Mutating a nanobody against an ImpA family protein

The target was an ImpA family type VI secretion system protein from Pseudomonadota, possibly a single domain of it.

Target sequence: MDTDTLLAPVDADNPCGDNLEYDADFLAMEQAATGKAEQQFGSTIIPEEAPDWVQVERLATSLLTRTKDLRVMLYLTRAWTQLRGLPGYADGLTLVHQSMTRYWDTLQPPLEF

Starting nanobody, numbered sequentially: EVQLAESGGGLVEPGGSLRLSCAASGRGFSEYIFGWGRQAPGKQRELVATIFPLGTALYVDSVKGRFTISRDNAKNTVYLQMNSLKPEDTAVYYCNALALLSSGKLSFSWGQGTQVTVSS

In silico complex, binder last:
Amino acid sequence: MDTDTLLAPVDADNPCGDNLEYDADFLAMEQAATGKAEQQFGSTIIPEEAPDWVQVERLATSLLTRTKDLRVMLYLTRAWTQLRGLPGYADGLTLVHQSMTRYWDTLQPPLEF
Amino acid sequence: EVQLAESGGGLVEPGGSLRLSCAASGRGFSEYIFGWGRQAPGKQRELVATIFPLGTALYVDSVKGRFTISRDNAKNTVYLQMNSLKPEDTAVYYCNALALLSSGKLSFSWGQGTQVTVSS
């Protein structure tokens, strides 16, 4: 999914959508970006999990159809950087810059003045 | 959290140059995305330039080739070099700072602004 598609408004009357901070996909995206440390419960060992940048990309791009949220875009930038290197970083920067140019009054979370 | 203070504005003739400075105080300067926005009388504030932690800069089309944003991590200062100034560039210029903190919270702030007037 390219940056032009991700920049499209969510809705004509509400171009940046709602704050999805507590949405299950938002929480899953944050968890995927953080990973998990190794855990042990009795004889069961749950191994360490590195960040899952493919999952972060999937969840972030899905979320961006429902909300224009700088947090989601910055997580997506991290994922694209890890998955694609410098071209991914450049796409992420473009996404953040263009979103602030186009939607700065309505972006999630609200930008205070 | 950073606090921002702009300086360097003034009155300049068309075709002239100015260099704006934005002094940032607080922690984590090197982690922040910085930018400059501007607000002309009766208009909404618009983003002009953005500089990312690794130094990559992006510009809106109306200033490409004329304005240069830069950062000096040693001095905790962001700059906007404005060349070939036009009357349309007349505005209050504001520095901003943006970061996604390790807590997951977004930090965003503007400075107080500095006036740039381009007039013959």

All structures and binding outcomes here were predicted from modeled complexes, and none was measured.

1. The first candidate carried L58N and F108L on the binder; predicted affinity fell sharply relative to the starting sequence. L58, in CDR2, had packed against target L93 and H97, and F108, in CDR3, against target M100 and L111. The candidate could not be placed reliably on the target, so we could not tell which mutation mattered.

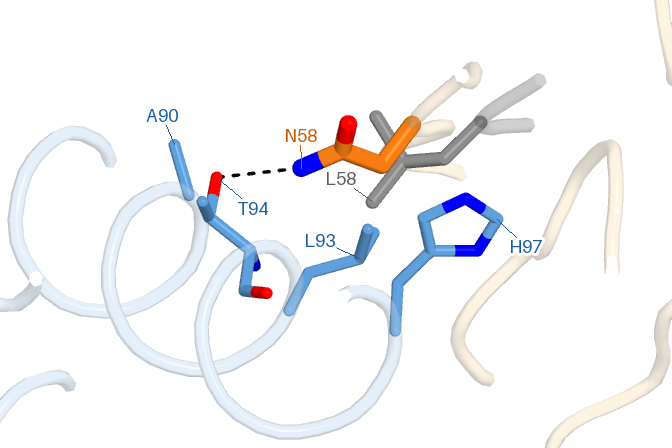
L58N near target L93 and H97, with the old side chain gray, the new one orange and target residues blue. These views use one predicted model apiece and draw its polar contacts as dashes; the text counts only contacts that most of the models share.

2. Predicted binding after T50P and G104Q was far worse than that of the parent sequence. T50, in CDR2, had hydrogen-bonded to target H97, while G104, in CDR3, only grazed target E30, R71 and Y75. No dependable pose emerged. Proline lacks threonine's hydroxyl and can distort a strand, but either mutation could have been responsible.

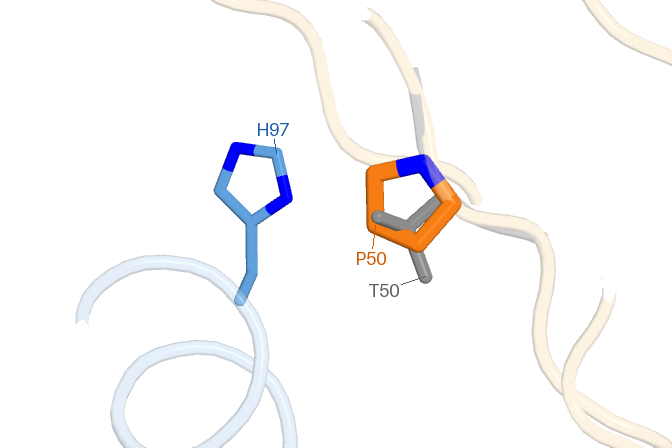
T50P, overlaid on the parent's pose, with target H97.

3. With T50A and Y59H in place, the binder underperformed the parent sequence in the prediction. A50 could not keep the hydrogen bond to target H97, and H59 lost the tyrosine's faint contact with that same residue. Binder T56 and L58 also slipped off target L93. New packing by binder L47 and F52 apparently did not make up for this loosening of CDR2.

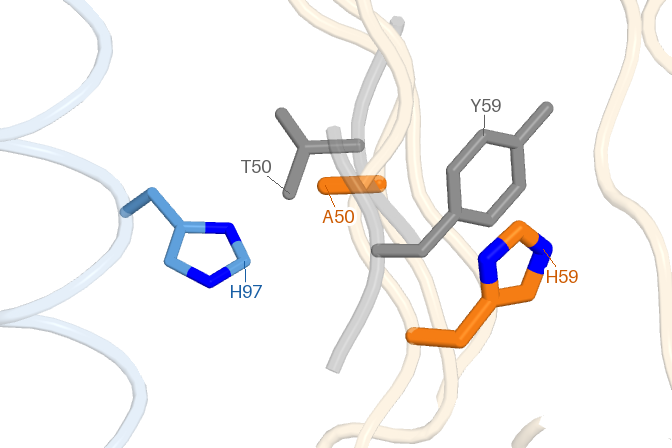
T50A and Y59H with target H97.

4. Next came L58R and L106F; computed affinity increased relative to the parent sequence. R58 kept the packing on target H97 but gave up L93. In CDR3, F106 retained target L70, R71 and P109 and also reached L74. Binder L98 picked up target M100, while binder L100 let go of R71. The larger ring may have helped, though its effect was not isolated. This candidate became the parent sequence.

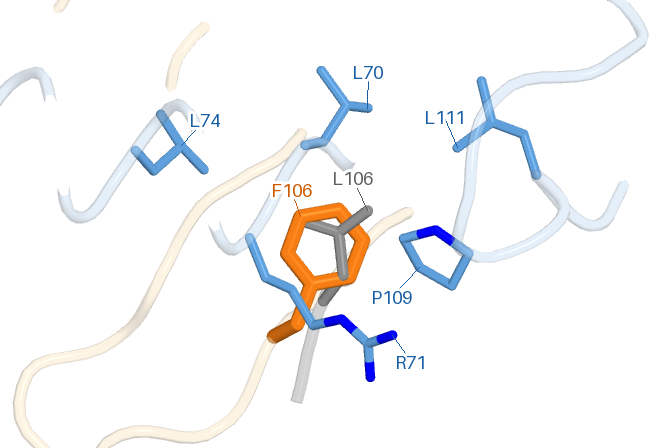
L106F among target L70, R71, L74 and P109.

5. Modeled binding after L98W and F108Y was on par with that of the parent sequence. In CDR3, L98 had packed on target M100, and tryptophan extended this to L70, L74 and V96. Y108 added target E112 to L111. However, binder L47 and T50 lost their hold on target H97, so gains and losses may have canceled. We kept the parent sequence.

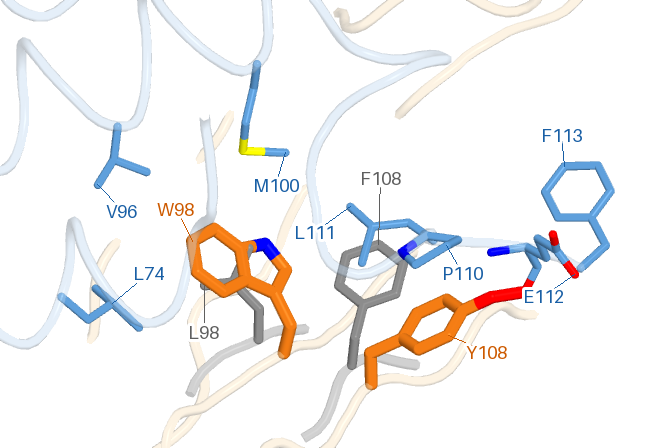
L98W and F108Y with target L74, V96, M100, L111 and E112.

6. With F52I and R58L, the binder was predicted to underperform the parent sequence. F52, in CDR2, had packed on target L93 and V96; isoleucine touched Y89 and L93 but missed V96. L58 recovered target L93, and binder L98 shifted from target M100 to L74. Losing the ring may have left a hydrophobic patch less well covered, but the reversal at 58 could also have contributed.

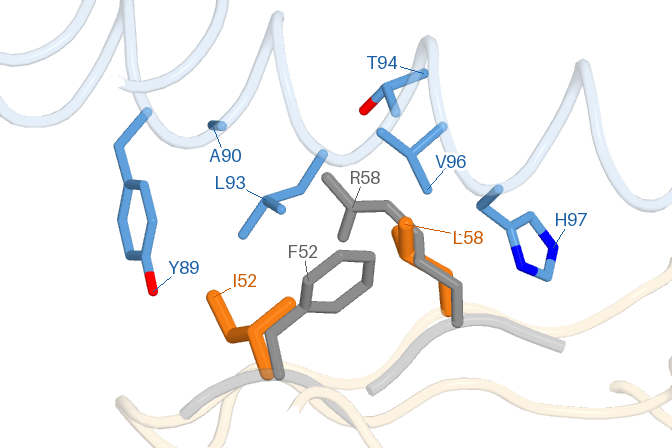
F52I and R58L with target Y89, L93, V96 and H97.

7. This candidate carried F108L alone; predicted affinity roughly matched the parent sequence, which we retained. Leucine packed on target L111 as phenylalanine had, although binder L98 lost target M100. The ring seemed dispensable, which pointed suspicion for the first candidate's decline toward L58N, or toward that particular pairing.

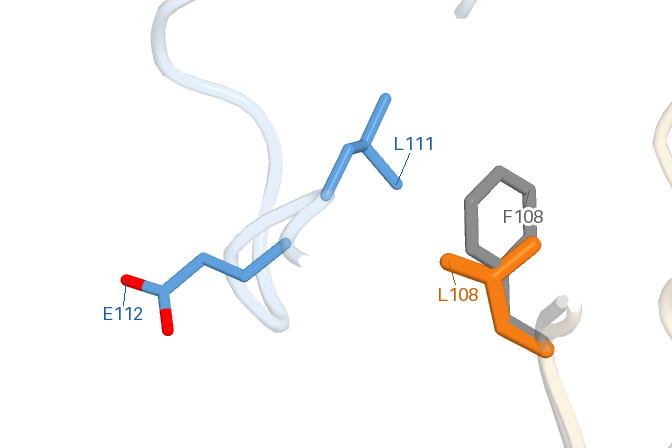
F108L beside target L111 and E112.

8. Computed binding after F52L and L100H was far worse than that of the parent sequence. Binder L100, in CDR3, had packed against target L74, Y75 and R78, with a backbone hydrogen bond to R78. The pair put a polar ring there and removed the aromatic ring facing target L93 and V96. With no trustworthy pose, we could not apportion the loss.

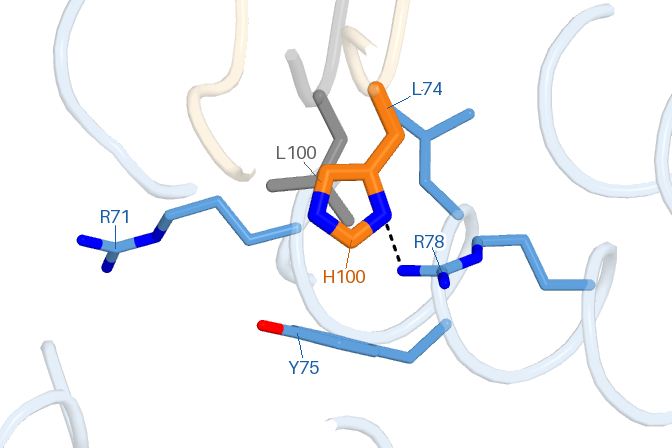
L100H among target R71, L74, Y75 and R78.

9. With L98F in place, the binder outperformed the parent sequence in the model. Where leucine had reached target M100, phenylalanine also met L70, L74 and V96. These side chains are all nonpolar, and the ring probably filled the space among them more completely. Tryptophan had reached them too without a net gain, but it was bulkier and came paired with F108Y. We carried L98F forward.

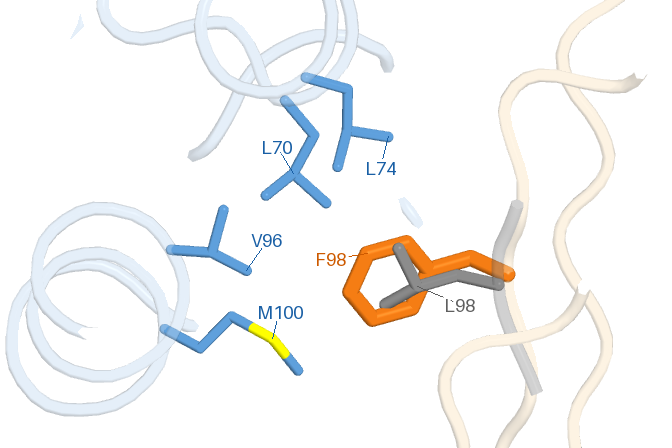
L98F among target L70, L74, V96 and M100.

10. We then had Y59N and L100F; predicted affinity decreased steeply relative to the parent sequence. Y59 had made a backbone hydrogen bond to target H97, which N59 scarcely contacted. F100 packed on target R71, L74 and Y75 but lost both the packing and the backbone bond to R78. Both mutations kept the backbone groups, so the broken bonds suggested that the main chain had shifted.

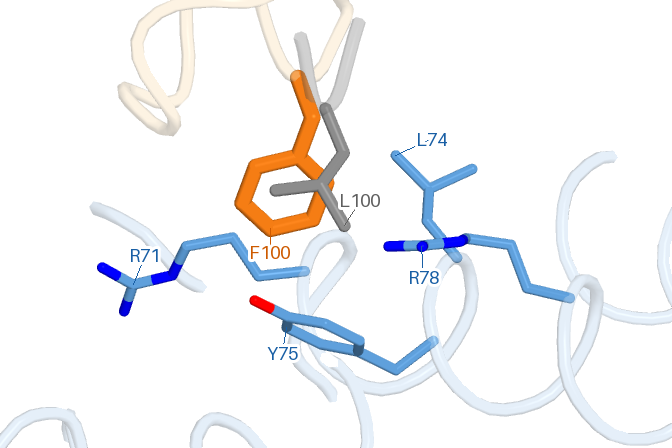
L100F with target R71, L74, Y75 and R78.

11. Binding after T50P and F52K was predicted to be much worse than that of the parent sequence, and no convincing pose was found. Proline again removed the hydroxyl that bonded to target H97, while lysine put a charge where phenylalanine had covered target L93 and V96. Either could plausibly have disrupted CDR2.

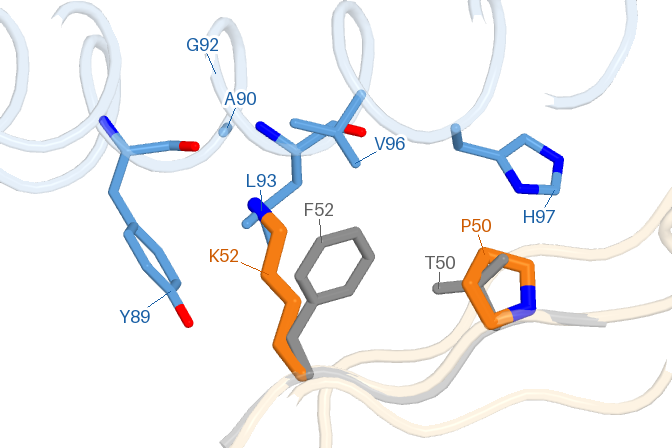
T50P and F52K, overlaid on the parent's pose, with target L93, V96 and H97.

12. With R58A and F106L, the binder outperformed the parent sequence in the prediction. A58 packed on target L93 as well as H97, and L106 held target L70, R71 and P109 just as phenylalanine had. Binder T50 gained packing on target L93 and H97, and F52 reached target T77. A small residue at 58 may have let CDR2 settle closer, although the mutations were not separated. This became the parent sequence.

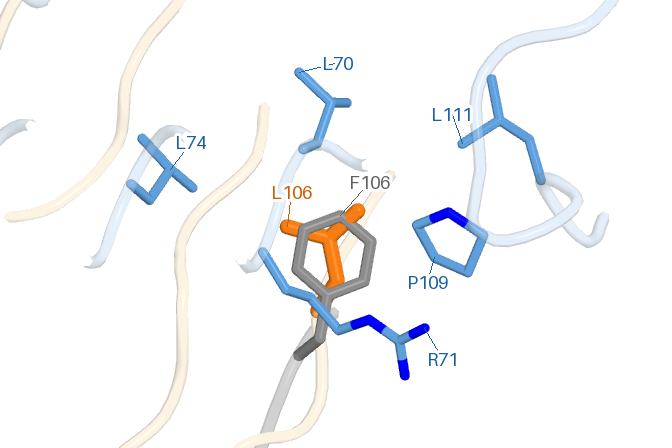
F106L among target L70, R71 and P109.

13. The next candidate carried T50L and A58L; modeled affinity decreased relative to the parent sequence. L50 packed on target H97 and M100 but lost L93 and the hydrogen bond. L58 touched the same residues as alanine. Meanwhile, binder F52 lost target T77 and Y89, and binder L47 lost H97, suggesting that the added bulk pushed this face away.

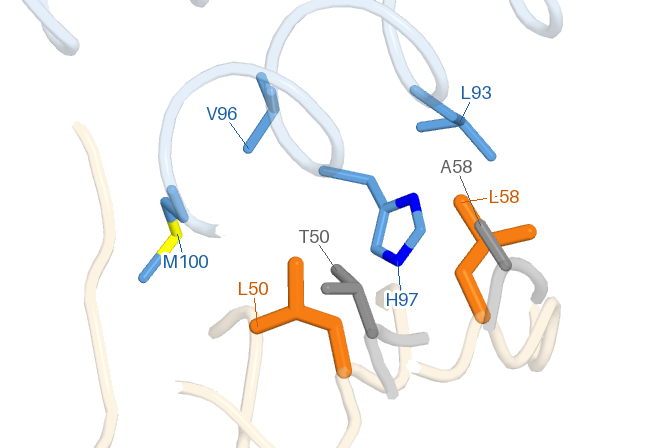
T50L and A58L with target L93, H97 and M100.

14. Predicted binding after L54V was far worse than that of the parent sequence. Valine, in CDR2, still packed on target Y89, but the backbone hydrogen bond to it disappeared. Binder T50 also lost its packing on target L93 and H97, and F52 lost target T77. Valine is shorter and branches next to the backbone, which may have changed how the whole loop sat.

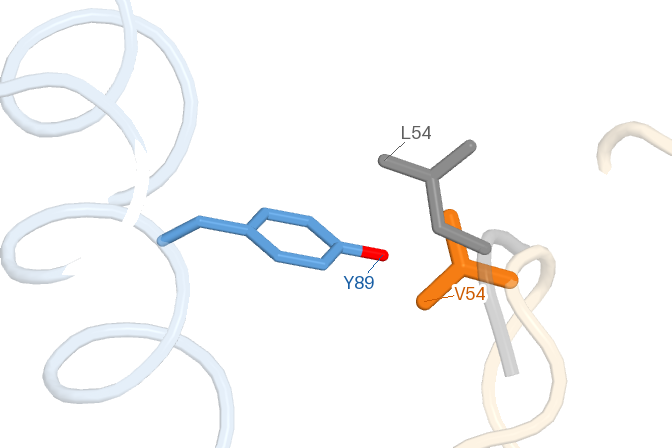
L54V beside target Y89.

15. With S102E in place, the binder was predicted to roughly match the parent sequence, which stayed unchanged. Neither serine nor glutamate at this CDR3 position made lasting contact with the target, so the new charge presumably faced solvent.

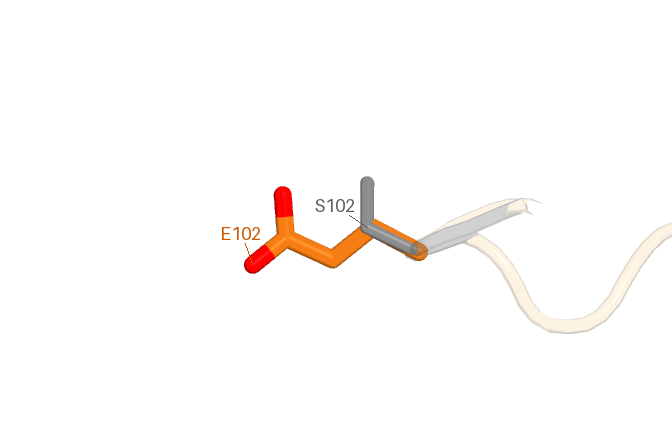
S102E, with no target residue near enough to be drawn.

16. This candidate carried L100W on the binder; computed affinity dropped greatly relative to the parent sequence. Leucine had nestled among target R71, L74, Y75 and R78, and with tryptophan the pose became uncertain. This single mutation suggested a site poorly suited to rings, consistent with the earlier pairs containing histidine or phenylalanine there.

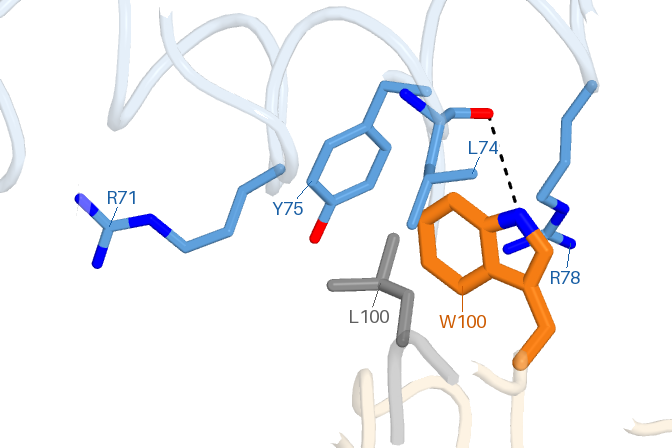
L100W with target R71, L74, Y75 and R78.

17. Modeled binding after F52Y and F108Y was far worse than that of the parent sequence. F52 had packed on target T77, Y89, G92, L93 and V96. Tyrosine kept only L93, hydrogen-bonding to its backbone, and binder T50 lost its bond to target H97. Y108 kept target L111 but lost M100. Since F108Y had appeared earlier without a net loss, the hydroxyl at 52 was the likelier cause, though this was not isolated.

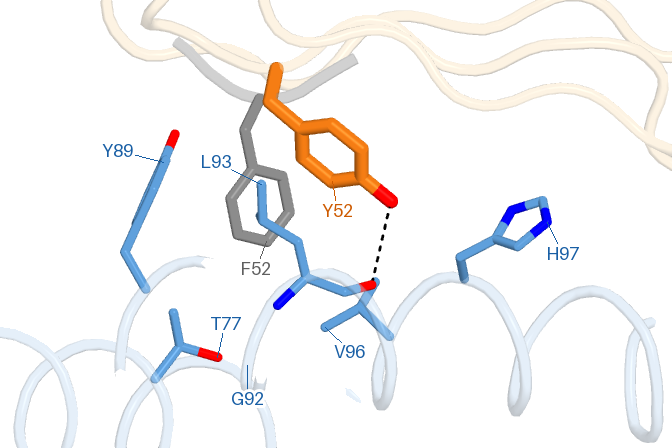
F52Y with target T77, Y89, G92, L93 and V96.

18. With F108L, now on the newer parent sequence, the binder roughly matched that parent in the prediction. Leucine kept target L111 and gave up M100, a contact that seemed to matter little here. The mutation was not carried forward.

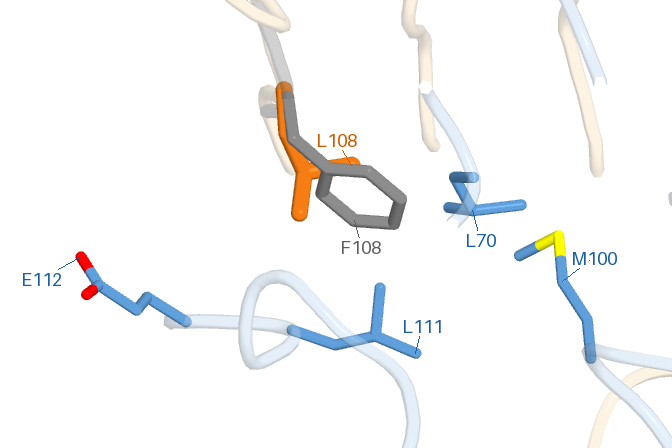
F108L near target M100 and L111.

The best design was therefore candidate 12, predicted with a confident interface to bind far better than the starting nanobody. Because position 106 had returned to leucine, it differed from the start only by L58A and L98F.

Final sequence: EVQLAESGGGLVEPGGSLRLSCAASGRGFSEYIFGWGRQAPGKQRELVATIFPLGTAAYVDSVKGRFTISRDNAKNTVYLQMNSLKPEDTAVYYCNAFALLSSGKLSFSWGQGTQVTVSS

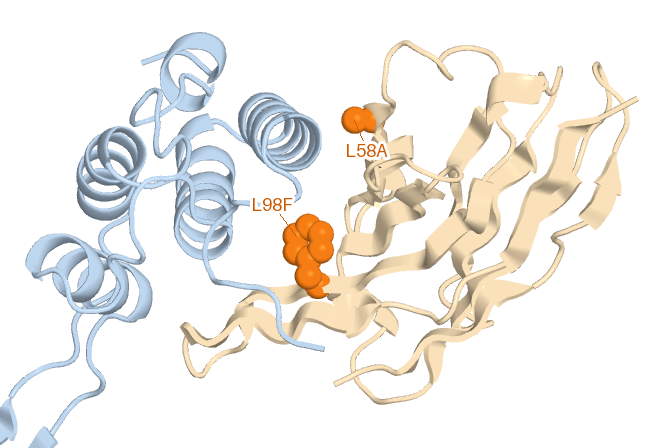
The final complex, with the target pale blue, the binder pale orange and the side chains of L58A and L98F as orange spheres.

So what did this target want? The predictions favored close hydrophobic packing on its helices, secured by hydrogen bonds to Y89, H97 and R78. In the binder's CDR2, they favored threonine at 50 to bond with target H97, phenylalanine at 52 over target L93 and V96, and leucine at 54 against target Y89. A small alanine suited 58, beside Y59 and its backbone bond to target H97.

In CDR3, they favored phenylalanine at 98 to fill the space among target L74, V96 and M100, and leucine at 100 against target L74, Y75 and R78. Leucine or phenylalanine served at 106 and 108, and 102 tolerated a charge. Binder framework residues R45, L47 and W110 completed the interface around target W104.

The predictions argued most directly against valine at 54 and tryptophan at 100. Less directly, since the mutations came in pairs, they argued against other rings at 100 and against replacing T50, F52 or Y59. Added bulk was favored at 98, where there appeared to be room, but not where it came at the cost of the anchoring hydrogen bonds.